Mutating a minibinder against a bacterial DUF4143 domain-containing protein

Target, a bacterial DUF4143 domain-containing protein: MFDLGVINALCRRLEAEPVRGTNLYGRLFERFIILEIYRLNRYSEKDWPMFYWRTSQGAEVDIVLETRREILGVEIKSKGQIRPSDLRGLYSFLGDYKGSRGICITTSDRPYEVNGIECLPWQEFFQKFFP

Starting binder: MSPREREQIRELRERLSRARTIEDVKRIAEEFNRESGGLRVNVNIIGGEVVVLANSIEAQDEILKKARALQ

A model of the two together, with the target as the first chain:
Amino acid sequence: MFDLGVINALCRRLEAEPVRGTNLYGRLFERFIILEIYRLNRYSEKDWPMFYWRTSQGAEVDIVLETRREILGVEIKSKGQIRPSDLRGLYSFLGDYKGSRGICITTSDRPYEVNGIECLPWQEFFQKFFP
Amino acid sequence: MSPREREQIRELRERLSRARTIEDVKRIAEEFNRESGGLRVNVNIIGGEVVVLANSIEAQDEILKKARALQ
Repeated sequence: MFDLGVINALCRRLEAEPVRGTNLYGRLFERFIILEIYRLNRYSEKDWPMFYWRTSQGAEVDIVLETRREILGVEIKSKGQIRPSDLRGLYSFLGDYKGSRGICITTSDRPYEVNGIECLPWQEFFQKFFP
Repeated sequence: MSPREREQIRELRERLSRARTIEDVKRIAEEFNRESGGLRVNVNIIGGEVVVLANSIEAQDEILKKARALQ
């Protein structure tokens, strides 16, 4: 289960300069975002079911939220410039779930799109979905 | 992982060990959805690919492991 002490520890590790730009940094960033989504989902009382999505062929999406309006696939990248190759899992997910929506959480300073996928700064994602 | 979740995963693995087809895997997942108060697993077969949506990575891993072995 998620817990506040784990969140605080992850925040401290993400601020450590020596790990920036590494695979470790990417995994910690992803976990930080997922934990924040979980925490805010619970505190806001939205209580959207959260899922992991994967296929036998290796496609995956970091987290799926079953909102009251739509099924939301969320990919999390610890970089600002997203390429189509970063979004293969989301394209597969969107193909399997008609009416779903895909979002890529980034570290960019502005929102933009890559082949129809909305790429949002992580702060803006939270502001938009957990006001 | 809670003791309850560990037991659910053990039982899932046991039932999956007897699955002979991908359709068996899907049926087993559906049974667990009905029986479990907390474990949710949705398994679909789309274009020959097994697609798993689950609220437990461990359950998802067991399902995908078996599905890959049957393909």

All structures and effects on binding described here come from computational prediction, not from laboratory measurement.

1. Problem: In the starting binder, D61 on the third helix forms a salt bridge with target R54. Should we expect D61F to improve binding? Solution: No, expect a decline. F61 finds no steady contact, and hydrogen bonds from binder Q60 and R68 to the target also disappear. The acid probably holds target R54 in place, which an uncharged ring cannot do as well. The starting design remains the running best.

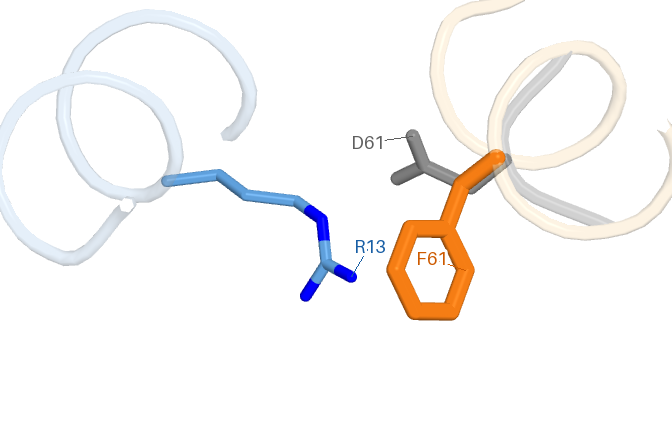
D61F near target R13, with the old binder overlaid on the new pose (old side chain gray, new orange, target blue). Each close-up shows one of several predicted models, with close polar atoms joined by dashes; some don't hold up in repeat predictions, and the text doesn't count them.

2. Problem: Binder V50, on the second strand, pairs its backbone with target S56, while Q60, on the third helix, hydrogen-bonds to target Y52 and R54. Does V50H+Q60Y hold the target more firmly? Solution: No, far less firmly, the model predicts, and no reliable binding pose emerges. Either ring might crowd the interface, but their effects cannot be separated.

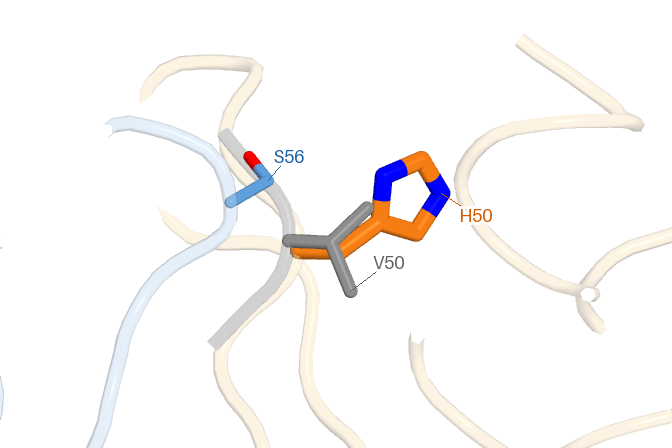
V50H beside target S56.

3. Problem: Binder A54, on the second strand, makes a backbone hydrogen bond with target Y52. Is A54G a gain or a loss for binding? Solution: Seemingly a loss, as modelled. The backbone bond survives, but binder Q60 loses hold of target R54. Glycine's flexibility may loosen the strand and the neighbouring helix.

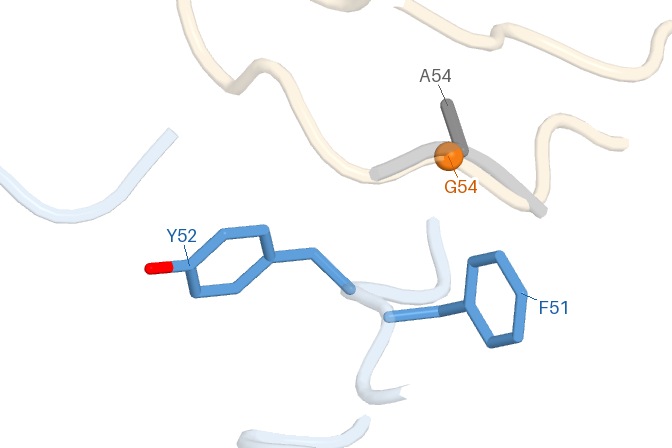
A54G with target F51 and Y52.

4. Problem: Binder V52 pairs its backbone with target R54, and L64, on the third helix, rests against target R54, T55 and S56. If we introduce V52L+L64Y, should binding improve? Solution: No, expect a steep decline. The model cannot place this variant with confidence. Tyrosine may be too large for its space, or leucine may suit the strand less than valine does.

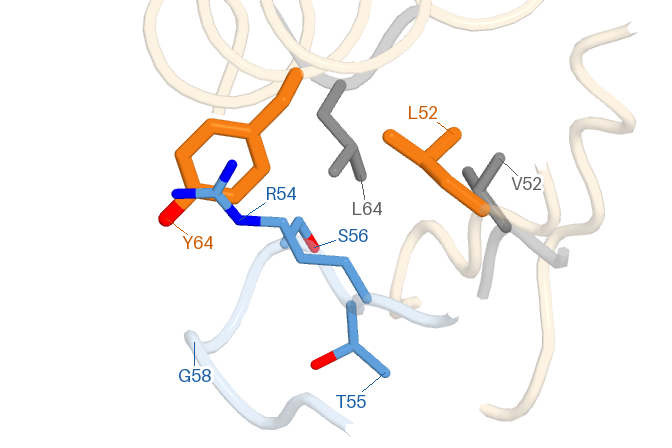
V52L+L64Y with target R54, T55, S56 and G58.

5. Problem: On the binder's second strand, E49 hydrogen-bonds to target T55 and touches Q57, while V51 lies against target W53 and T55. Would E49K+V51M give a firmer grip? Solution: No, the predicted grip is much weaker, with no dependable pose. Reversing a charge and adding a flexible side chain could disturb strand pairing, though the cause is unresolved.

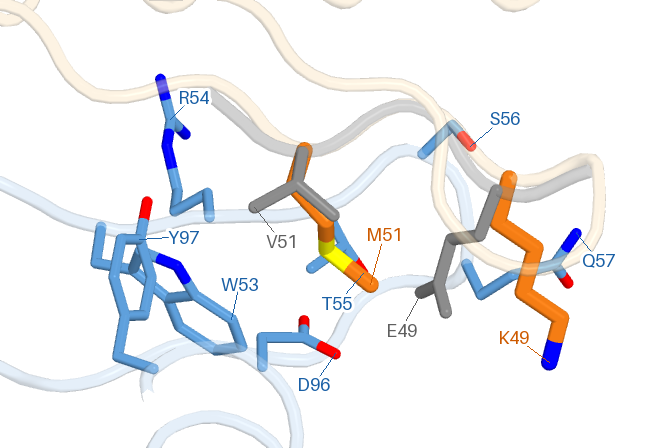
E49K+V51M overlaid on the earlier pose, near target W53, T55 and Q57.

6. Problem: On the binder's third helix, I57 touches target Y52, and Q60 packs against and hydrogen-bonds to target Y52 and R54. Does I57L+Q60L help or hurt? Solution: It is predicted to help, and becomes the running best. L57 keeps the contact with target Y52, while L60 gives up the hydrogen bonds and touches target Y52, W53 and R54. This patch probably rewards nonpolar packing, although neither mutation is tested alone.

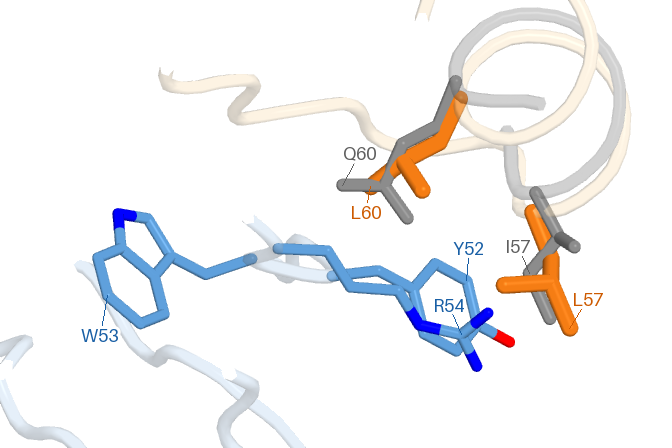
I57L+Q60L against target Y52, W53 and R54.

7. Problem: Binder S56, in a loop, only grazes target Y52, and L57 packs against the same ring. Should S56A+L57P improve the binder? Solution: No, expect a decline. Both contacts persist, yet binder R40 loses target F51 and its salt bridge with target E66. Removing a possible helix-capping serine or adding rigid proline may shift the binder.

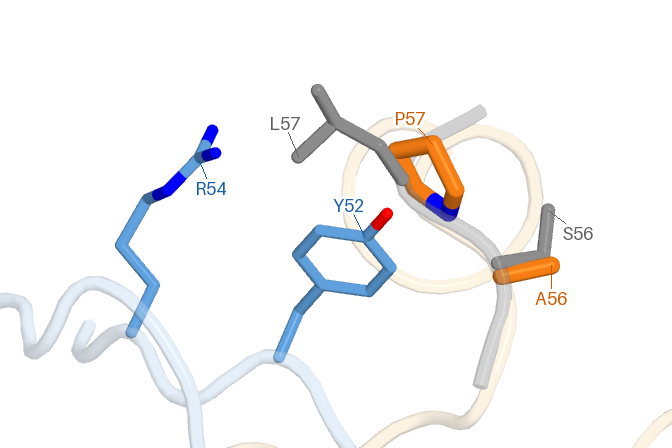
S56A+L57P near target Y52 and R54.

8. Problem: Binder A54 pairs with target Y52, and R68, on the third helix, hydrogen-bonds to the backbone of target T55 and S56. With A54I+R68S, does the binder hold on more firmly? Solution: No, it is predicted to hold far less firmly, and its placement becomes uncertain. Serine is probably too short to replace arginine, and branched isoleucine may fit poorly; either could be responsible.

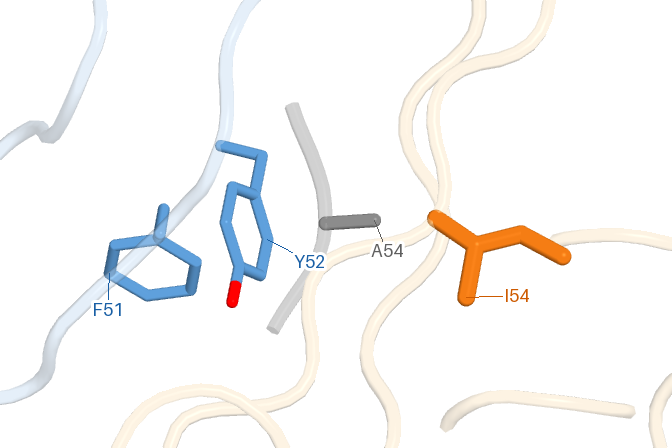
A54I overlaid on the earlier pose, beside target F51 and Y52.

9. Problem: Binder I46, on the first strand, touches target D96. Do you judge I46R a gain or a loss? Solution: Seemingly a gain in predicted binding, and it is carried forward. R46 keeps that contact, adds a salt bridge with target D96 and hydrogen-bonds to target S92. A positive partner likely suits this acid better than a hydrocarbon does.

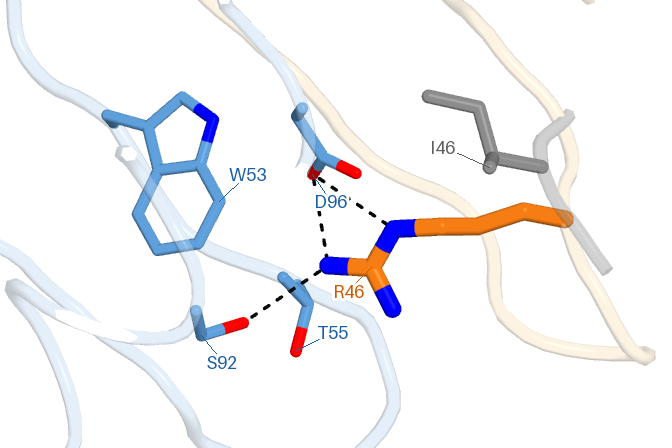
I46R with target S92 and D96.

10. Problem: Binder V51 packs against target W53 and T55, while A59, on the third helix, has no lasting target contact. If we introduce V51H+A59L, should we expect improvement? Solution: Yes, improvement is expected, and this is the new running best. H51 retains the packing and hydrogen-bonds to target D96. Binder N42 now bonds to target Y97, N44 touches target D96, and R46 trades target S92 for the backbone of G95. L59 still makes no steady contact, so histidine is the likelier contributor, though this is not isolated.

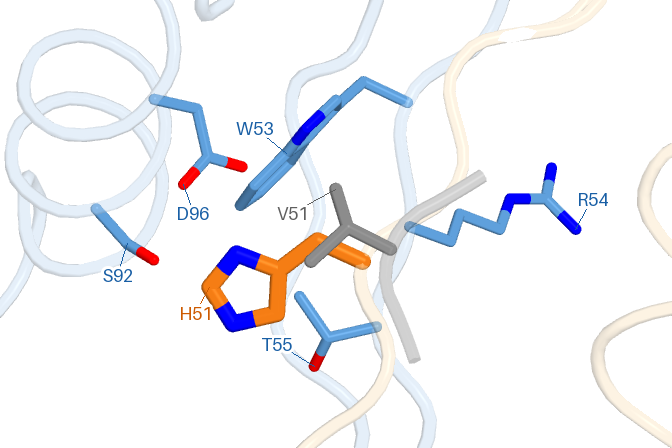
V51H among target W53, T55 and D96.

11. Problem: Binder H51 touches target W53 and T55 and hydrogen-bonds to D96. Would H51E tighten the hold? Solution: No, a looser hold is predicted. E51 keeps the packing on target W53 and T55 but puts a negative charge beside D96. Binder N44 loses target D96, and R46 loses target G95. Repulsion between the acids is the likely cause.

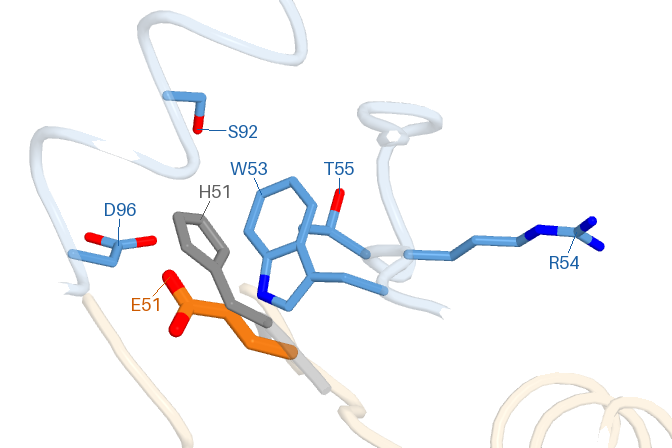
H51E near target W53, T55 and D96.

12. Problem: Binder V52 pairs with target R54, and its strand neighbour L53 nestles among target F51, W53, V64 and Y97. Is V52W+L53Y a gain or a loss? Solution: Seemingly a heavy loss, as the prediction yields no trustworthy pose. Two large aromatics probably overfill the middle of the interface, though one alone might suffice.

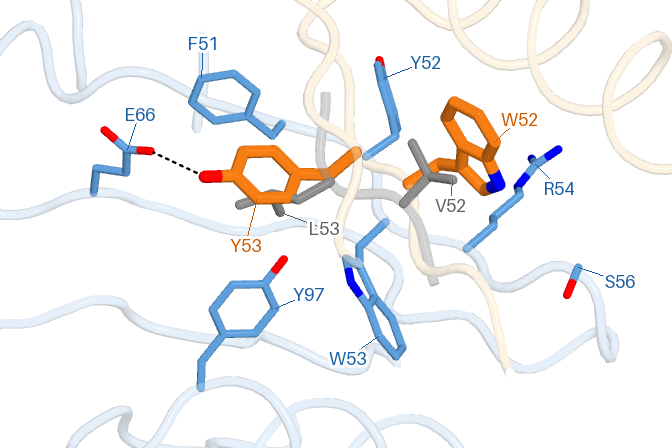
V52W+L53Y with target F51, W53, R54 and Y97.

13. Problem: Binder V52 and A54 make backbone hydrogen bonds with target R54 and Y52, respectively. Should V52I+A54M improve binding? Solution: No, expect no meaningful change. Both bonds remain, although binder L60 loses target W53 and L64 loses target R54. Backbone pairing evidently tolerates some side-chain variation. The running best stands.

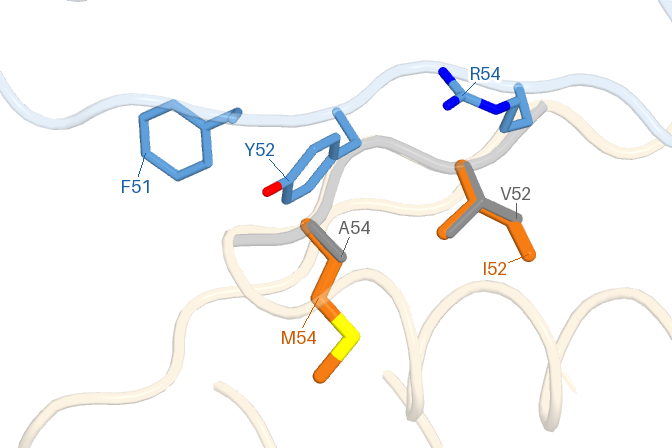
V52I+A54M beside target F51, Y52 and R54.

14. Problem: Binder E49 hydrogen-bonds to target T55 and touches Q57, while L60 packs against target Y52, W53 and R54. Does E49R+L60R bind more firmly? Solution: No, about as firmly as before, by prediction, so it is not kept. R49 touches only target Q57. R60 preserves the packing and forms a salt bridge with target E60, but sits near the like-charged target R54. Binder R68 also loses its hydrogen bonds to the target backbone. Gains and losses may cancel.

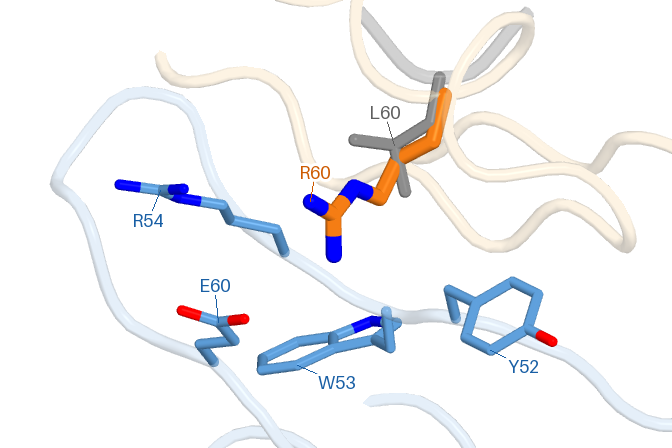
L60R with target Y52, W53, R54 and E60.

15. Problem: Binder H51 hydrogen-bonds to target D96, and R68 to the backbone of target T55 and S56. Is H51Y+R68K a gain or a loss? Solution: Seemingly neither; the prediction is a wash, and the running best stays. Both sets of bonds vanish, as does the salt bridge from binder R46. However, Y51 still packs against target W53, T55 and D96, and K68 against target S56. That packing, plus a new hydrogen bond from binder N44 to target D96, may compensate.

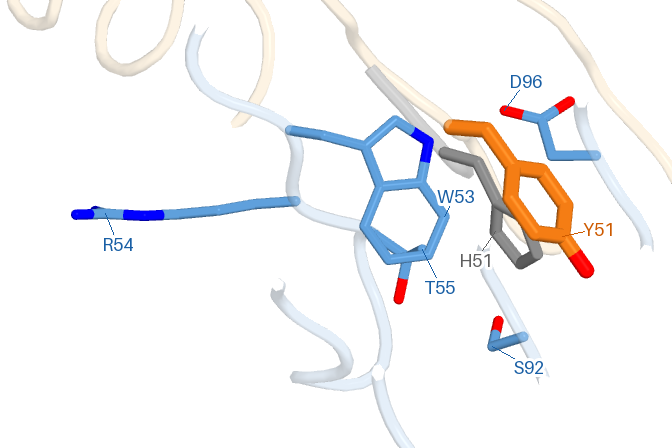
H51Y among target W53, T55 and D96.

16. Problem: Binder N44, on the first strand, touches target D96, and L57 touches target Y52. If we introduce N44H+L57F, should the binder improve? Solution: No, expect little change. H44 additionally reaches target Y97, and F57 stays on target Y52. Both sites appear to have room for a ring without rewarding it, and neither mutation is retained.

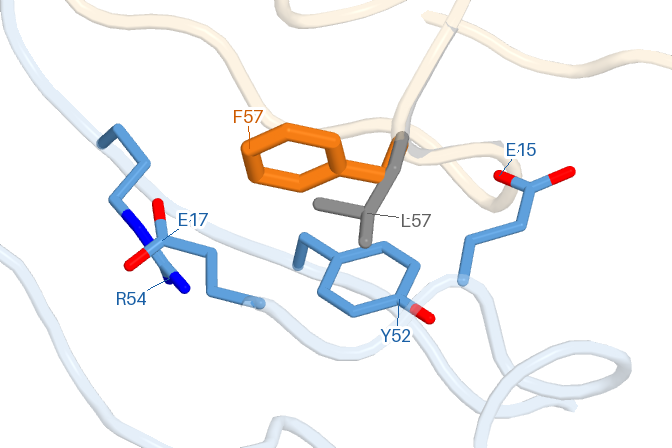
L57F near target E15, E17, Y52 and R54.

17. Problem: Binder I22, on the second helix, makes no steady contact with the target. Would I22P strengthen the grip? Solution: No, the modelled grip is about the same, and the running best is unchanged. P22 also stays clear of the target, which probably explains the indifference. Binder N44 loses its contact with target D96, for no evident reason.

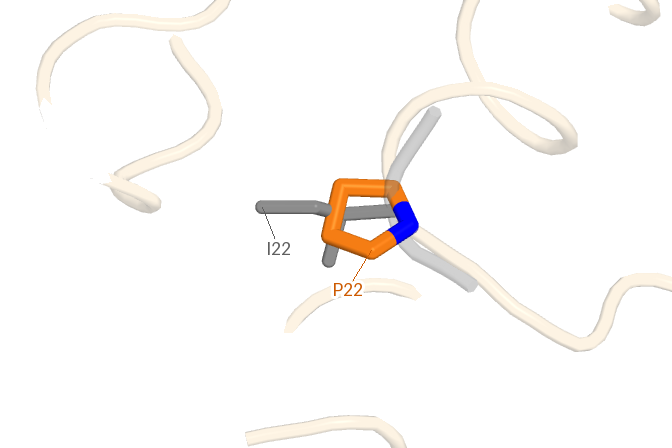
I22P, with no target residue close enough to draw.

18. Problem: Binder E49 hydrogen-bonds to target T55, and L60 lies against target Y52, W53 and R54. Does E49H+L60F count as a gain or a loss? Solution: Seemingly a large loss in predicted binding. H49 touches only target Q57, while F60 keeps leucine's partners. Binder R46 and R68 lose bonds to target G95 and T55, and R68 lies near the like-charged target R54. Variant 14 tolerates similar losses around T55, so the rigid ring at 60 may be at fault, but the contacts do not settle it.

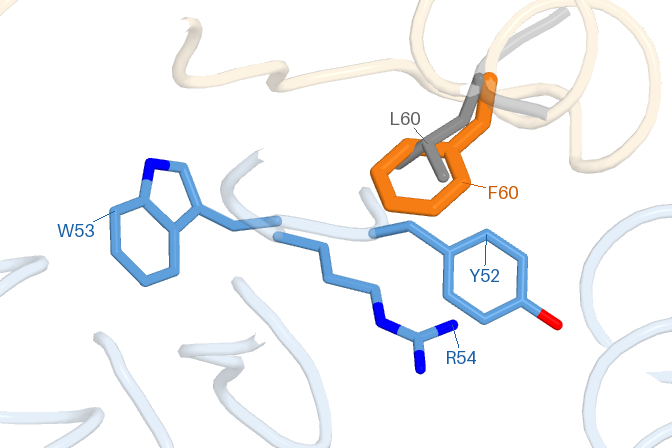
L60F with target Y52, W53 and R54, the old binder overlaid on the new pose.

The overall best is variant 10, carrying I46R+V51H+I57L+A59L+Q60L. It has a confidently modelled interface and is predicted to bind far better than the starting design.

Final binder: MSPREREQIRELRERLSRARTIEDVKRIAEEFNRESGGLRVNVNIRGGEVHVLANSLELLDEILKKARALQ

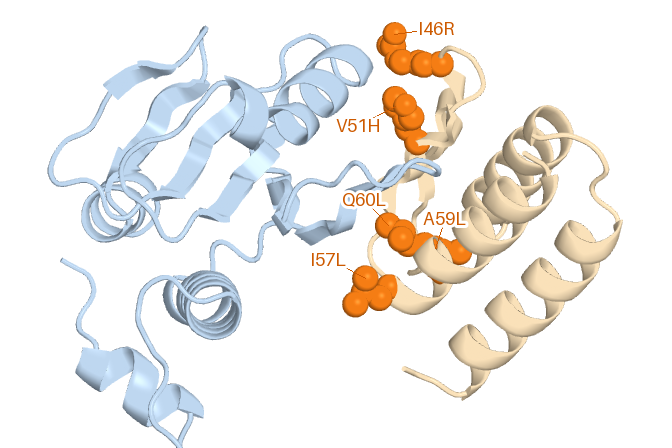
The final complex, with the target pale blue, the binder pale orange and the mutated side chains as orange spheres.

The predictions favor a binder whose strand pairs through positions 50, 52 and 54 with target S56, R54 and Y52. Around that strand, they favor leucine at binder 53 against target F51, W53, V64 and Y97, and moderately sized nonpolar side chains at 57, 60 and 64 along the target stretch from Y52 to S56.

Near target D96, they favor arginine at binder 46 and a ring such as histidine at 51. The best design also keeps binder R40 for target E66, an acid at 61, originally paired with target R54, and a long basic side chain at 68 for target S56.

They disfavor an acid at binder 51, glycine at 54 and phenylalanine at 61. Aromatics at binder 50, 52, 53, 60 and 64, proline at 57 and serine at 68 also appear only in variants predicted to bind worse, but always alongside another mutation, so those warnings are less certain.